Nanobody variants against an SCP2 domain-containing protein from Neobacillus

The surface this nanobody covers on its target, a Neobacillus SCP2 domain-containing protein, runs from an N-terminal helix across neighboring strands and into a loop. It mixes exposed hydrophobic side chains with charged ones. All structures and binding outcomes here are computed, and none has been measured.

Target sequence: MIMIEILSKFVQALEHQAHVLPLIRKTDLQLHLEVNDQTAVLVFHNGEIFIKPDAVNQLTRFKISGTKDSFKLLLEGKEKLRKLERTGRLEVIAPLRTTLLLESIFYLTRPDDYLEKII

Starting nanobody: QVQLQESGGGLVQAGGSLRLSCTTSGFTLKHTWNSWFRQAPGEEREFVGAITSGRDYTDYADSVKGRFTISRDNAKNTFYLQMNSLKTEDTAVYYCAKFQYGFYGGEYIFEYYWGQGTQVTVSS

In silico complex, binder last:
């Protein structure tokens, strides 16, 4: 499992990063994350972001699939979403505009820098 | 310790209504989902619906949309499941649950907390 732990650290960091908040305000969607054979849904709603724990039965338009290691690179802001897609490390099901928005959100969020500061 | 207690289960005729309550105690984090699950005999526990603690964002399983409604009363530390237009297929043990994540007391919390369950039986 990616690890709802890694995902929740990303969400916590994102909430306190002012440079990403304007992008989140413009985003209202549900993003299905498929890590190996486990799933989670990340909700962007009304300028906030949160995790759905039990959303496997919901139809979503947007999905990112791949391995735990690839998701770690993405969520830690160490690699761009479209590079991971282009190199076959993640599969992305979304329109280009949505993919570029998600890429900006994921790449601009640096959870390690934020969490080290508050810990 | 976070604790949950269901009440309001019972026997009801198909087409009828029933309201379940879940009273909670202990801490509540910013990122908390107040949830209902159910488990029929011989089946896996299935998600019914959830509501966030800090706002009225709700999510429901397709099988109950339009018939079931989740609400909460934060002043009473209680959330509810209003079940209308009940079907025999809704017969199950219903569990309330909290899912929450974040820092509390110097530790990172990432946990589900479960009630004991209450039986709902829908007769034809």
């Amino acid at each position: 499992m990616i690890m709802i732990e890694i995902l929740s650290k990303f969400v916590q960091a994102l909430e306190h990063q002012a440079h990403v908040l304007p992008l989140i305000r413009k985003t209202d969607l549900q993003l299905h994350l498929e890590v190996n054979d486990q799933t989670a849904v990340l909700v962007f709603h009304n300028g906030e972001i949160f995790i759905k724990p039990d959303a496997v039965n919901q139809l979503t338009r947007f999905k990112i699939s791949g391995t735990k290691d690839s998701f770690k690179l993405l969520l830690e802001g160490k690699e761009k979403l479209r590079k991971l897609e282009r190199t076959g490390r993640l599969e992305v099901i979304a329109p280009l505009r949505t993919t570029l928005l998600l890429e900006s959100i994921f790449y601009l969020t640096r959870p390690d820098d934020y969490l080290e500061k508050i810990i | 310790q976070v604790q949950l207690q269901e009440s309001g289960g019972g026997l009801v005729q198909a087409g009828g209504s029933l309201r379940l309550s879940c009273t909670t105690s202990g801490f509540t984090l910013k990122h908390t989902w107040n949830s209902w699950f159910r488990q029929a005999p011989g089946e896996e526990r299935e998600f019914v619906g959830a509501i966030t603690s800090g706002r009225d964002y709700t999510d429901y399983a397709d099988s109950v949309k339009g018939r079931f409604t989740i609400s909460r009363d934060n002043a009473k530390n209680t959330f509810y499941l209003q079940m209308n237009s009940l079907k025999t297929e809704d017969t199950a043990v219903y569990y309330c649950a909290k899912f929450q994540y974040g820092f509390y007391g110097g530790e990172y919390i990432f946990e589900y907390y479960w009630g004991q369950g209450t039986q709902v039986t829908v007769s034809s």

Numbering is sequential along each chain and follows no antibody scheme. Every replacement is in the binder and is made on the running best.

1. F99W and Y108F change CDR3, where F99 rests on target P53 and Y108 hydrogen-bonds to target S8. With both in place, predicted binding rises, and this becomes the running best. W99 reaches target I51 as well as P53, while F108 lies along target I4, E5 and S8. Elsewhere, binder R55 gains a salt bridge to target E15, and binder H31 and Y101 lose hydrogen bonds. Broader nonpolar contact may explain the gain, though neither replacement is tested alone.

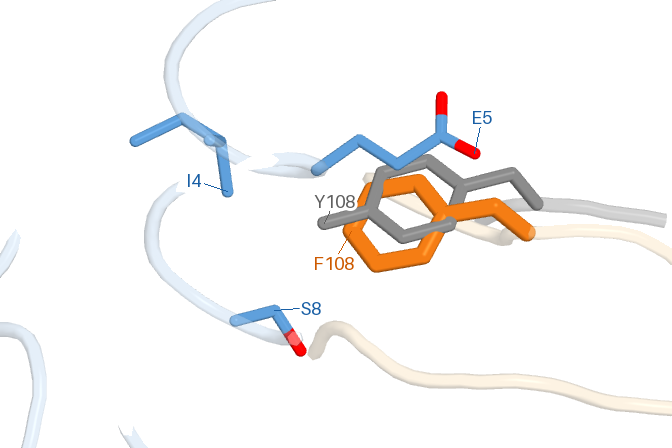
Y108F beside target I4, E5 and S8 (blue), with the old side chain gray, the new one orange and the old binder laid onto the new pose. Here and below, any dashes link polar atoms that lie close in one sampled model; the text goes by what most predictions agree on, which may be fewer bonds.

2. Y101M and F108V replace two rings, Y101 against target S8 and I51, and F108 against target I4, E5 and S8. Owing to the pair, the modelled complex weakens, and the running best stays. The variant cannot be placed reliably, so lost aromatic surface is only a guess at the cause.

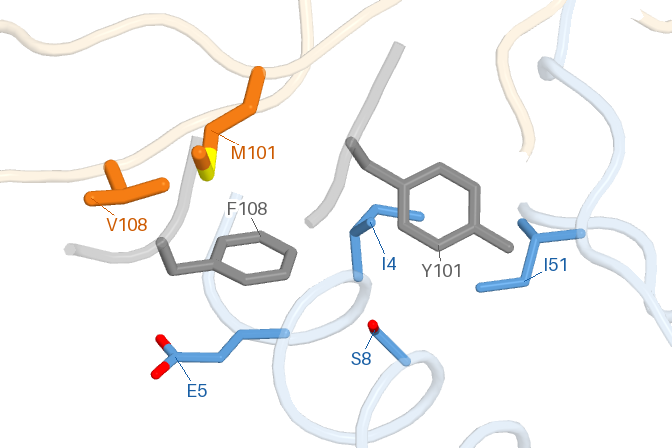
F108V and Y101M laid onto the earlier pose, with target I4, E5, S8 and I51.

3. Y101F removes the hydroxyl from the ring beside target S8 and I51, and F110R changes a residue touching target M1 and I4. As a result, predicted affinity decreases sharply, and neither is kept. No dependable pose emerges. A charge beside hydrophobic residues could be costly, but so could the missing hydroxyl.

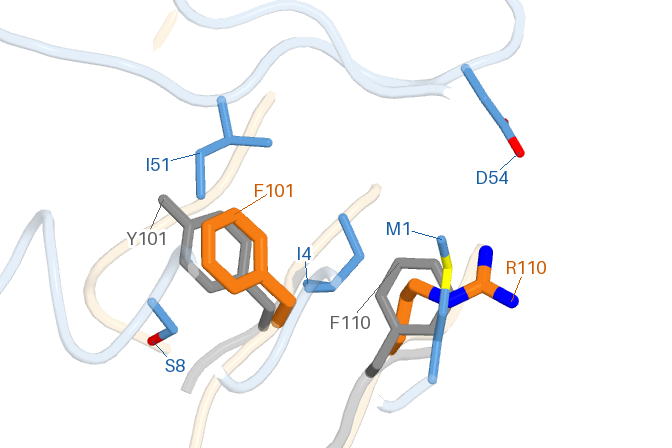
Y101F and F110R with target M1, I4, S8, I51 and D54.

4. Y101G deletes the side chain meeting target S8 and I51, while F108L replaces the ring on target I4, E5 and S8. With these in place, computed binding falls, so the running best is unchanged. The binding geometry is uncertain. Glycine may loosen CDR3, though its effect cannot be separated from the leucine's.

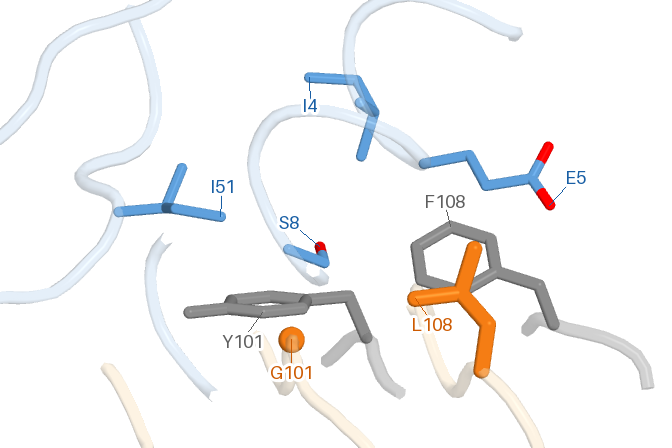
F108L and Y101G near target I4, E5, S8 and I51.

5. D59E lengthens a CDR2 acid that forms a salt bridge with target K52 and a hydrogen bond with target Q58, and F108Q replaces the ring on the target helix. The complex is predicted to stay about as strong as before, and the pair is not adopted. E59 keeps the bridge and hydrogen-bonds to target Q30, while Q108 touches only target E5. Binder H31 and Y101 regain their hydrogen bonds, which may offset the reduced helix coverage.

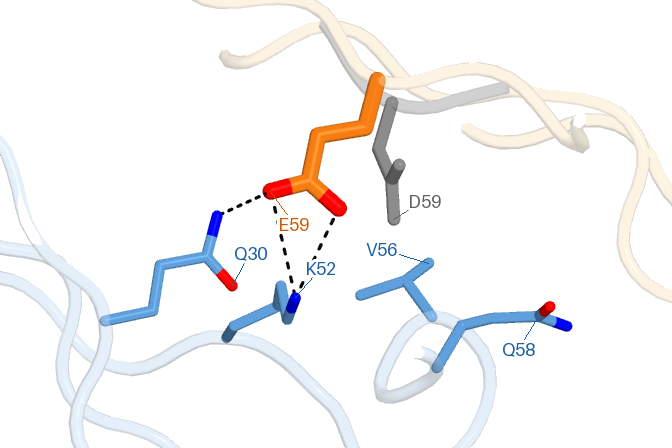
D59E among target Q30, K52, V56 and Q58.

6. Y101D puts an acid where tyrosine meets target S8 and I51, and F108G removes the ring from target I4, E5 and S8. As a result of both, expected affinity decreases, and the running best stands. The binder shifts, with D101 just grazing target I51 and G108 making no lasting contact. Binder W99 picks up target K52, but binder D59 loses its bond to target Q58. Giving up so much helix contact is a plausible cause.

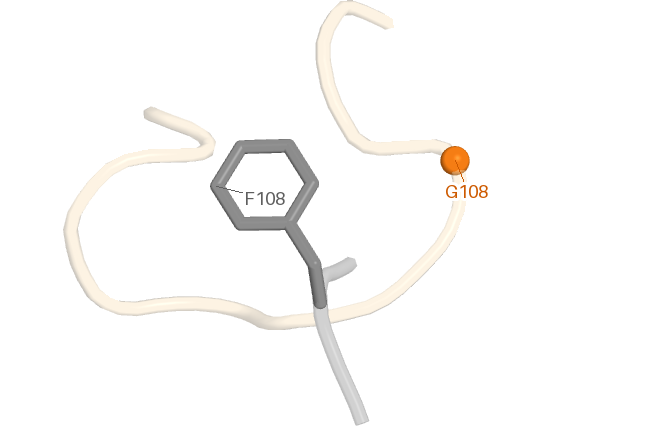
F108G with the old binder laid onto the new pose and no target residue near enough to draw.

7. R55M changes a CDR2 arginine that pairs with target E15 and E48 and leans on target F50. With methionine in place, predicted binding stays about level, and the running best keeps arginine. M55 sits against target H45, E48 and F50, and binder Y101 recovers its hydrogen bond to the target I51 backbone. The salt bridges appear replaceable by these contacts.

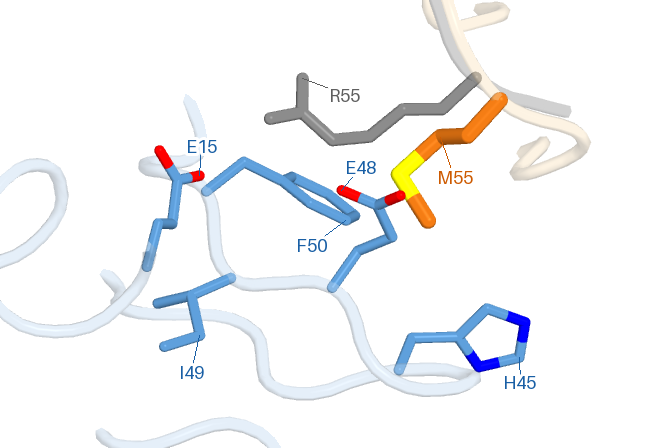
R55M with target E15, H45, E48, I49 and F50.

8. D59N neutralizes the partner of target K52 and Q58, while F108M puts a flexible chain where the ring meets target I4, E5 and S8. Owing to these replacements, the modelled complex weakens greatly, and both are dropped. There is no trustworthy pose to inspect. The lost charge is a reasonable suspect, since design 5 alters the same positions, keeps the acid and holds its ground.

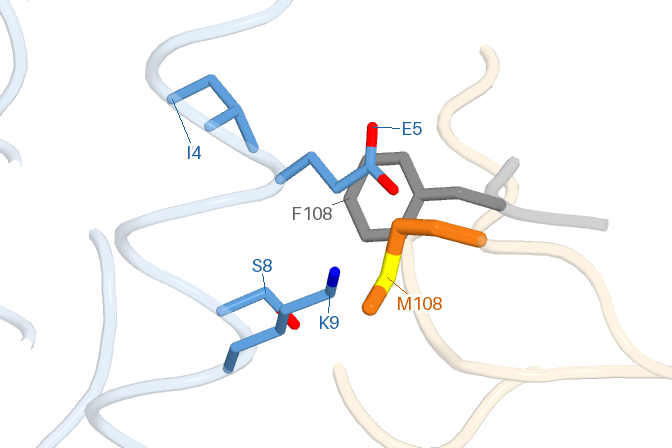
F108M laid onto the earlier pose, beside target I4, E5, S8 and K9.

9. K30H alters a CDR1 lysine paired with target E15. Y57M replaces a CDR2 tyrosine that hydrogen-bonds to target Q30 and covers target V43, H45 and F50. As a result of the two, computed affinity decreases, and neither carries forward. M57 covers the same patch without the hydrogen bond, H30 only brushes target E15 and E48, and binder R55 loses its bridge to E15. Weaker polar contact at either site could be responsible.

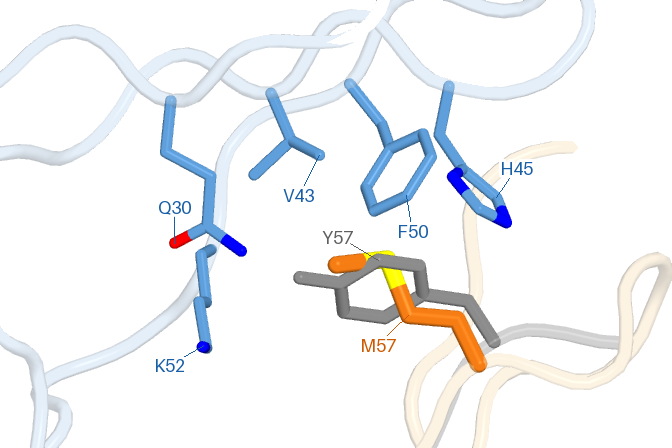
Y57M with target Q30, V43, H45, F50 and K52.

10. W99K replaces the indole lying on target I51 and P53. With lysine in place, predicted binding falls steeply, so tryptophan stays. No convincing pose remains, but the loss belongs to this replacement alone. A slender, charged chain probably suits this nonpolar patch much less than a ring does.

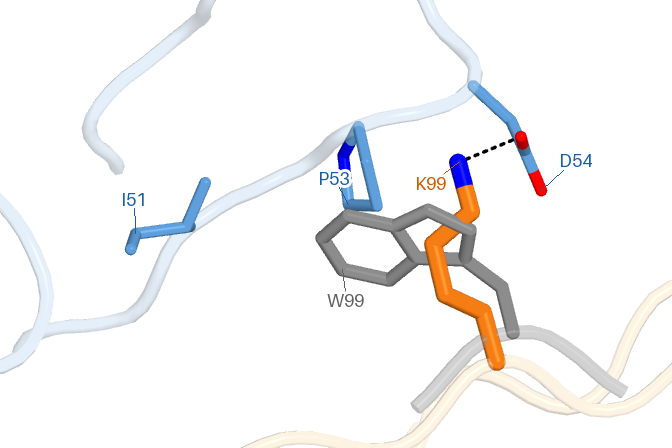
W99K beside target I51, P53 and D54.

11. Y101A trims the side chain touching target S8 and I51 to a methyl group. Owing to this replacement, the modelled complex strengthens and becomes the running best. A101 scarcely reaches target I4, but binder H31, F47 and W99 gain contact with target I51, A55 and K52, respectively. Binder W33 loses its contact with target F50 and its bond to the I51 backbone, and binder R55 its bridge to target E15. The small residue may let its neighbors settle differently, though these mixed changes give no clear explanation.

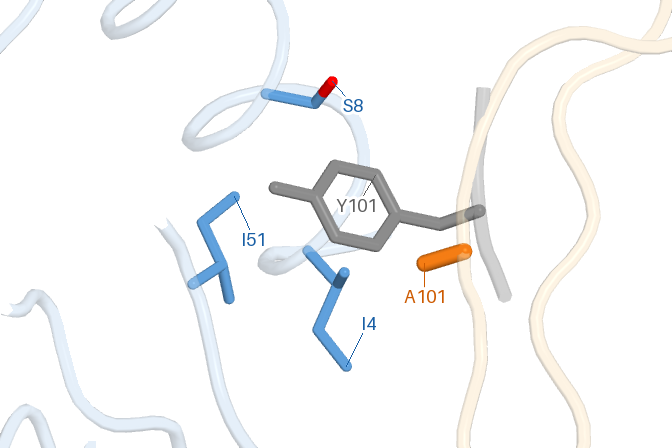
Y101A with target I4, S8 and I51.

12. Y57W enlarges the ring that bonds to target Q30 and covers target V43, H45, F50 and K52, while Y112N removes a CDR3 ring from target P53. As a result, expected affinity decreases greatly, and design 11 remains the running best. W57 loses target Q30 and K52, N112 has no stable partner, and binder F110 leaves target I4. The lost hydrogen bond, the lost proline contact or both may matter.

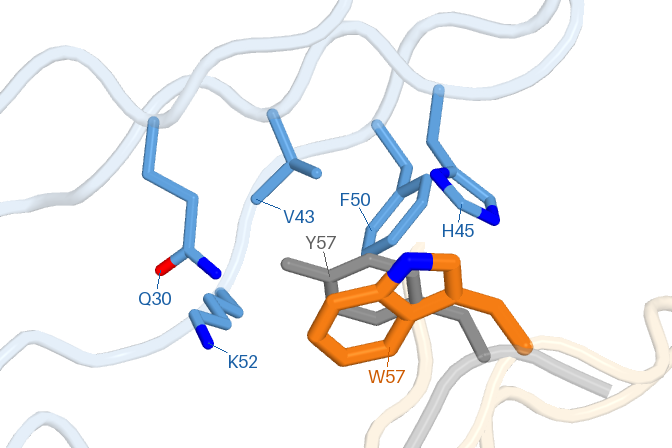
Y57W among target Q30, V43, H45, F50 and K52.

13. K30Y replaces the lysine paired with target E15, and D56G changes a CDR2 residue with no persistent target contact. With both in place, predicted binding rises, giving a new running best. Y30 lies against target Q12 and hydrogen-bonds to E15, while G56 still has no steady partner. Binder H31 gains target S8, and binder R55 trades its salt bridge with target E48 for a backbone hydrogen bond. Added helix contact or a more flexible CDR2 could account for the gain.

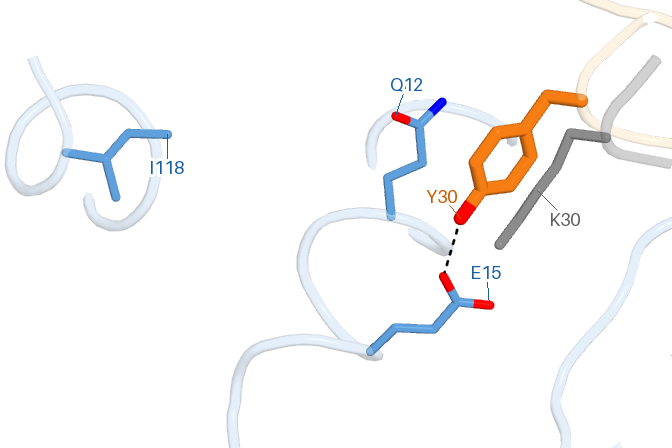
K30Y near target Q12, E15 and I118.

14. F110N puts a small amide where a CDR3 ring touches target I2 and I4. Owing to it, the computed complex weakens, and the running best is unchanged. N110 retains only target I4, so in this pose the smaller hydrophobic contact seems to go uncompensated.

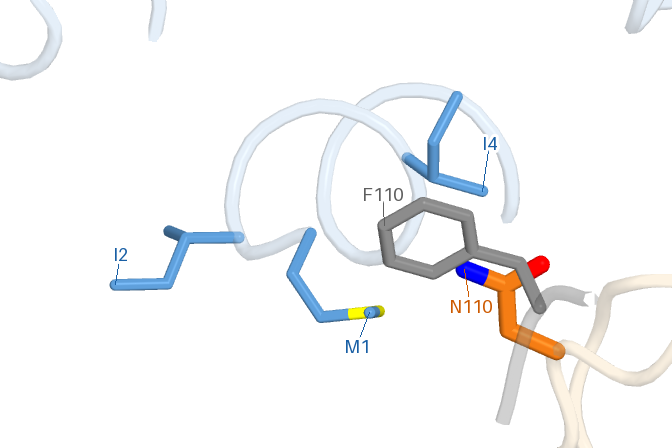
F110N beside target M1, I2 and I4.

15. W33L shrinks the CDR1 residue spanning target F50, K52 and P53, and F103Y adds a hydroxyl to a CDR3 ring on target E5. As a result of the pair, predicted affinity decreases sharply, and both are discarded. The model settles on no reliable arrangement. Losing the central indole is the likelier cause on chemical grounds, but it is not isolated.

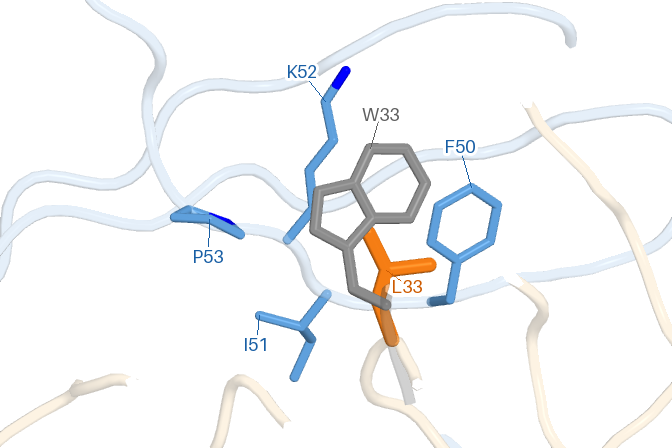
W33L with target F50, I51, K52 and P53.

16. D59L exchanges the acid paired with target K52 for a hydrophobic side chain. With leucine in place, modelled binding falls a long way, and aspartate stays. Although the new contacts cannot be read, the result agrees with designs 5 and 8 in suggesting that this lysine needs a negative partner.

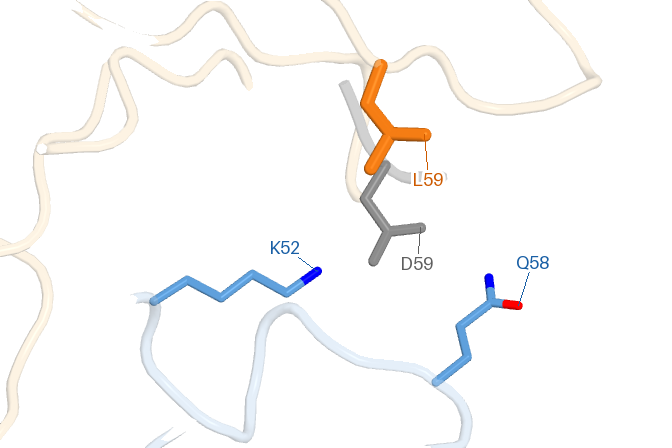
D59L beside target K52 and Q58.

17. A101Y restores tyrosine where alanine grazes target I4, and F110N replaces the ring on target I2 and I4. Owing to the combination, the predicted complex strengthens and becomes the running best. The binder shifts, leaving N110 only faint contact with target I4. Y101 rests on target I51, and both it and binder W33 hydrogen-bond to that residue's backbone. Binder Y30 moves its hydrogen bond to target E48, and binder H31 takes up target E15. Only Y101 distinguishes this from design 14, so tyrosine helps alongside N110, perhaps by anchoring the new pose.

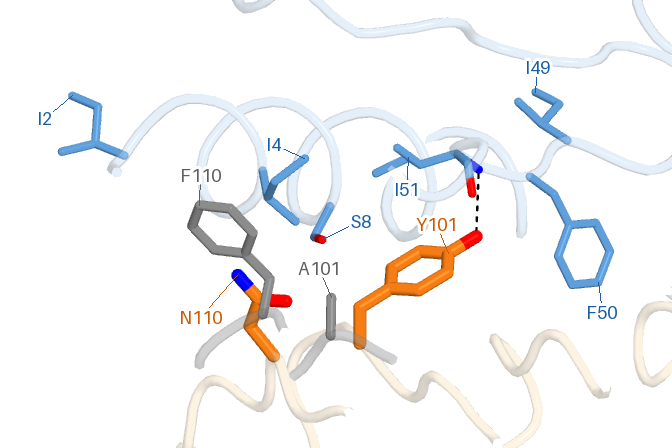
A101Y and F110N with target I2, I4, S8, I49, F50 and I51.

Design 17 is the best overall. It differs from the start by K30Y, D56G, F99W, Y108F and F110N, has a confidently modelled interface, and is predicted to bind far better.

Final nanobody: QVQLQESGGGLVQAGGSLRLSCTTSGFTLYHTWNSWFRQAPGEEREFVGAITSGRGYTDYADSVKGRFTISRDNAKNTFYLQMNSLKTEDTAVYYCAKWQYGFYGGEFINEYYWGQGTQVTVSS

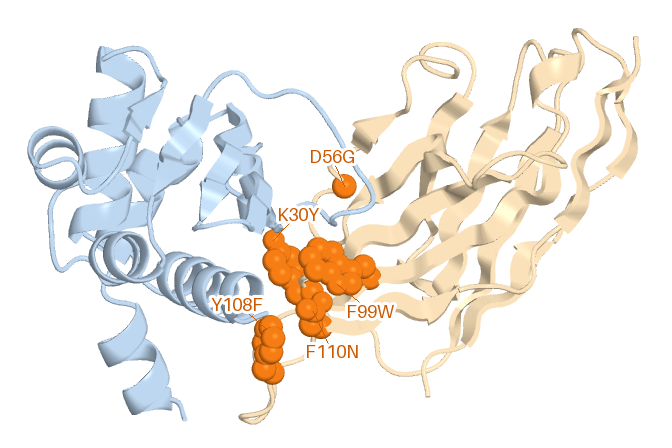
The whole final complex, with the target pale blue, the binder pale orange and side chains that differ from the start as orange spheres.

For this target, the predictions favor aromatic cover over the stretch from F50 to P53, together with an acid facing its K52. The clearest evidence is for tryptophan at binder position 99 and a negative charge at 59. Binder W33, Y57 and Y112 also look worth keeping, although each is replaced only as part of a pair. Around this core, the best model lays binder F103 and F108 along the target helix and sets binder Y30 against target E48 and F50.

Other binder positions allow more choice. Position 55 accepts arginine or methionine, while 101 and 110 are best chosen together: alanine at 101 is favored in a design carrying F110, and tyrosine in one carrying N110. The predictions argue against lysine at 99, a neutral residue at 59, and removing the rings at 101 and 108 at the same time.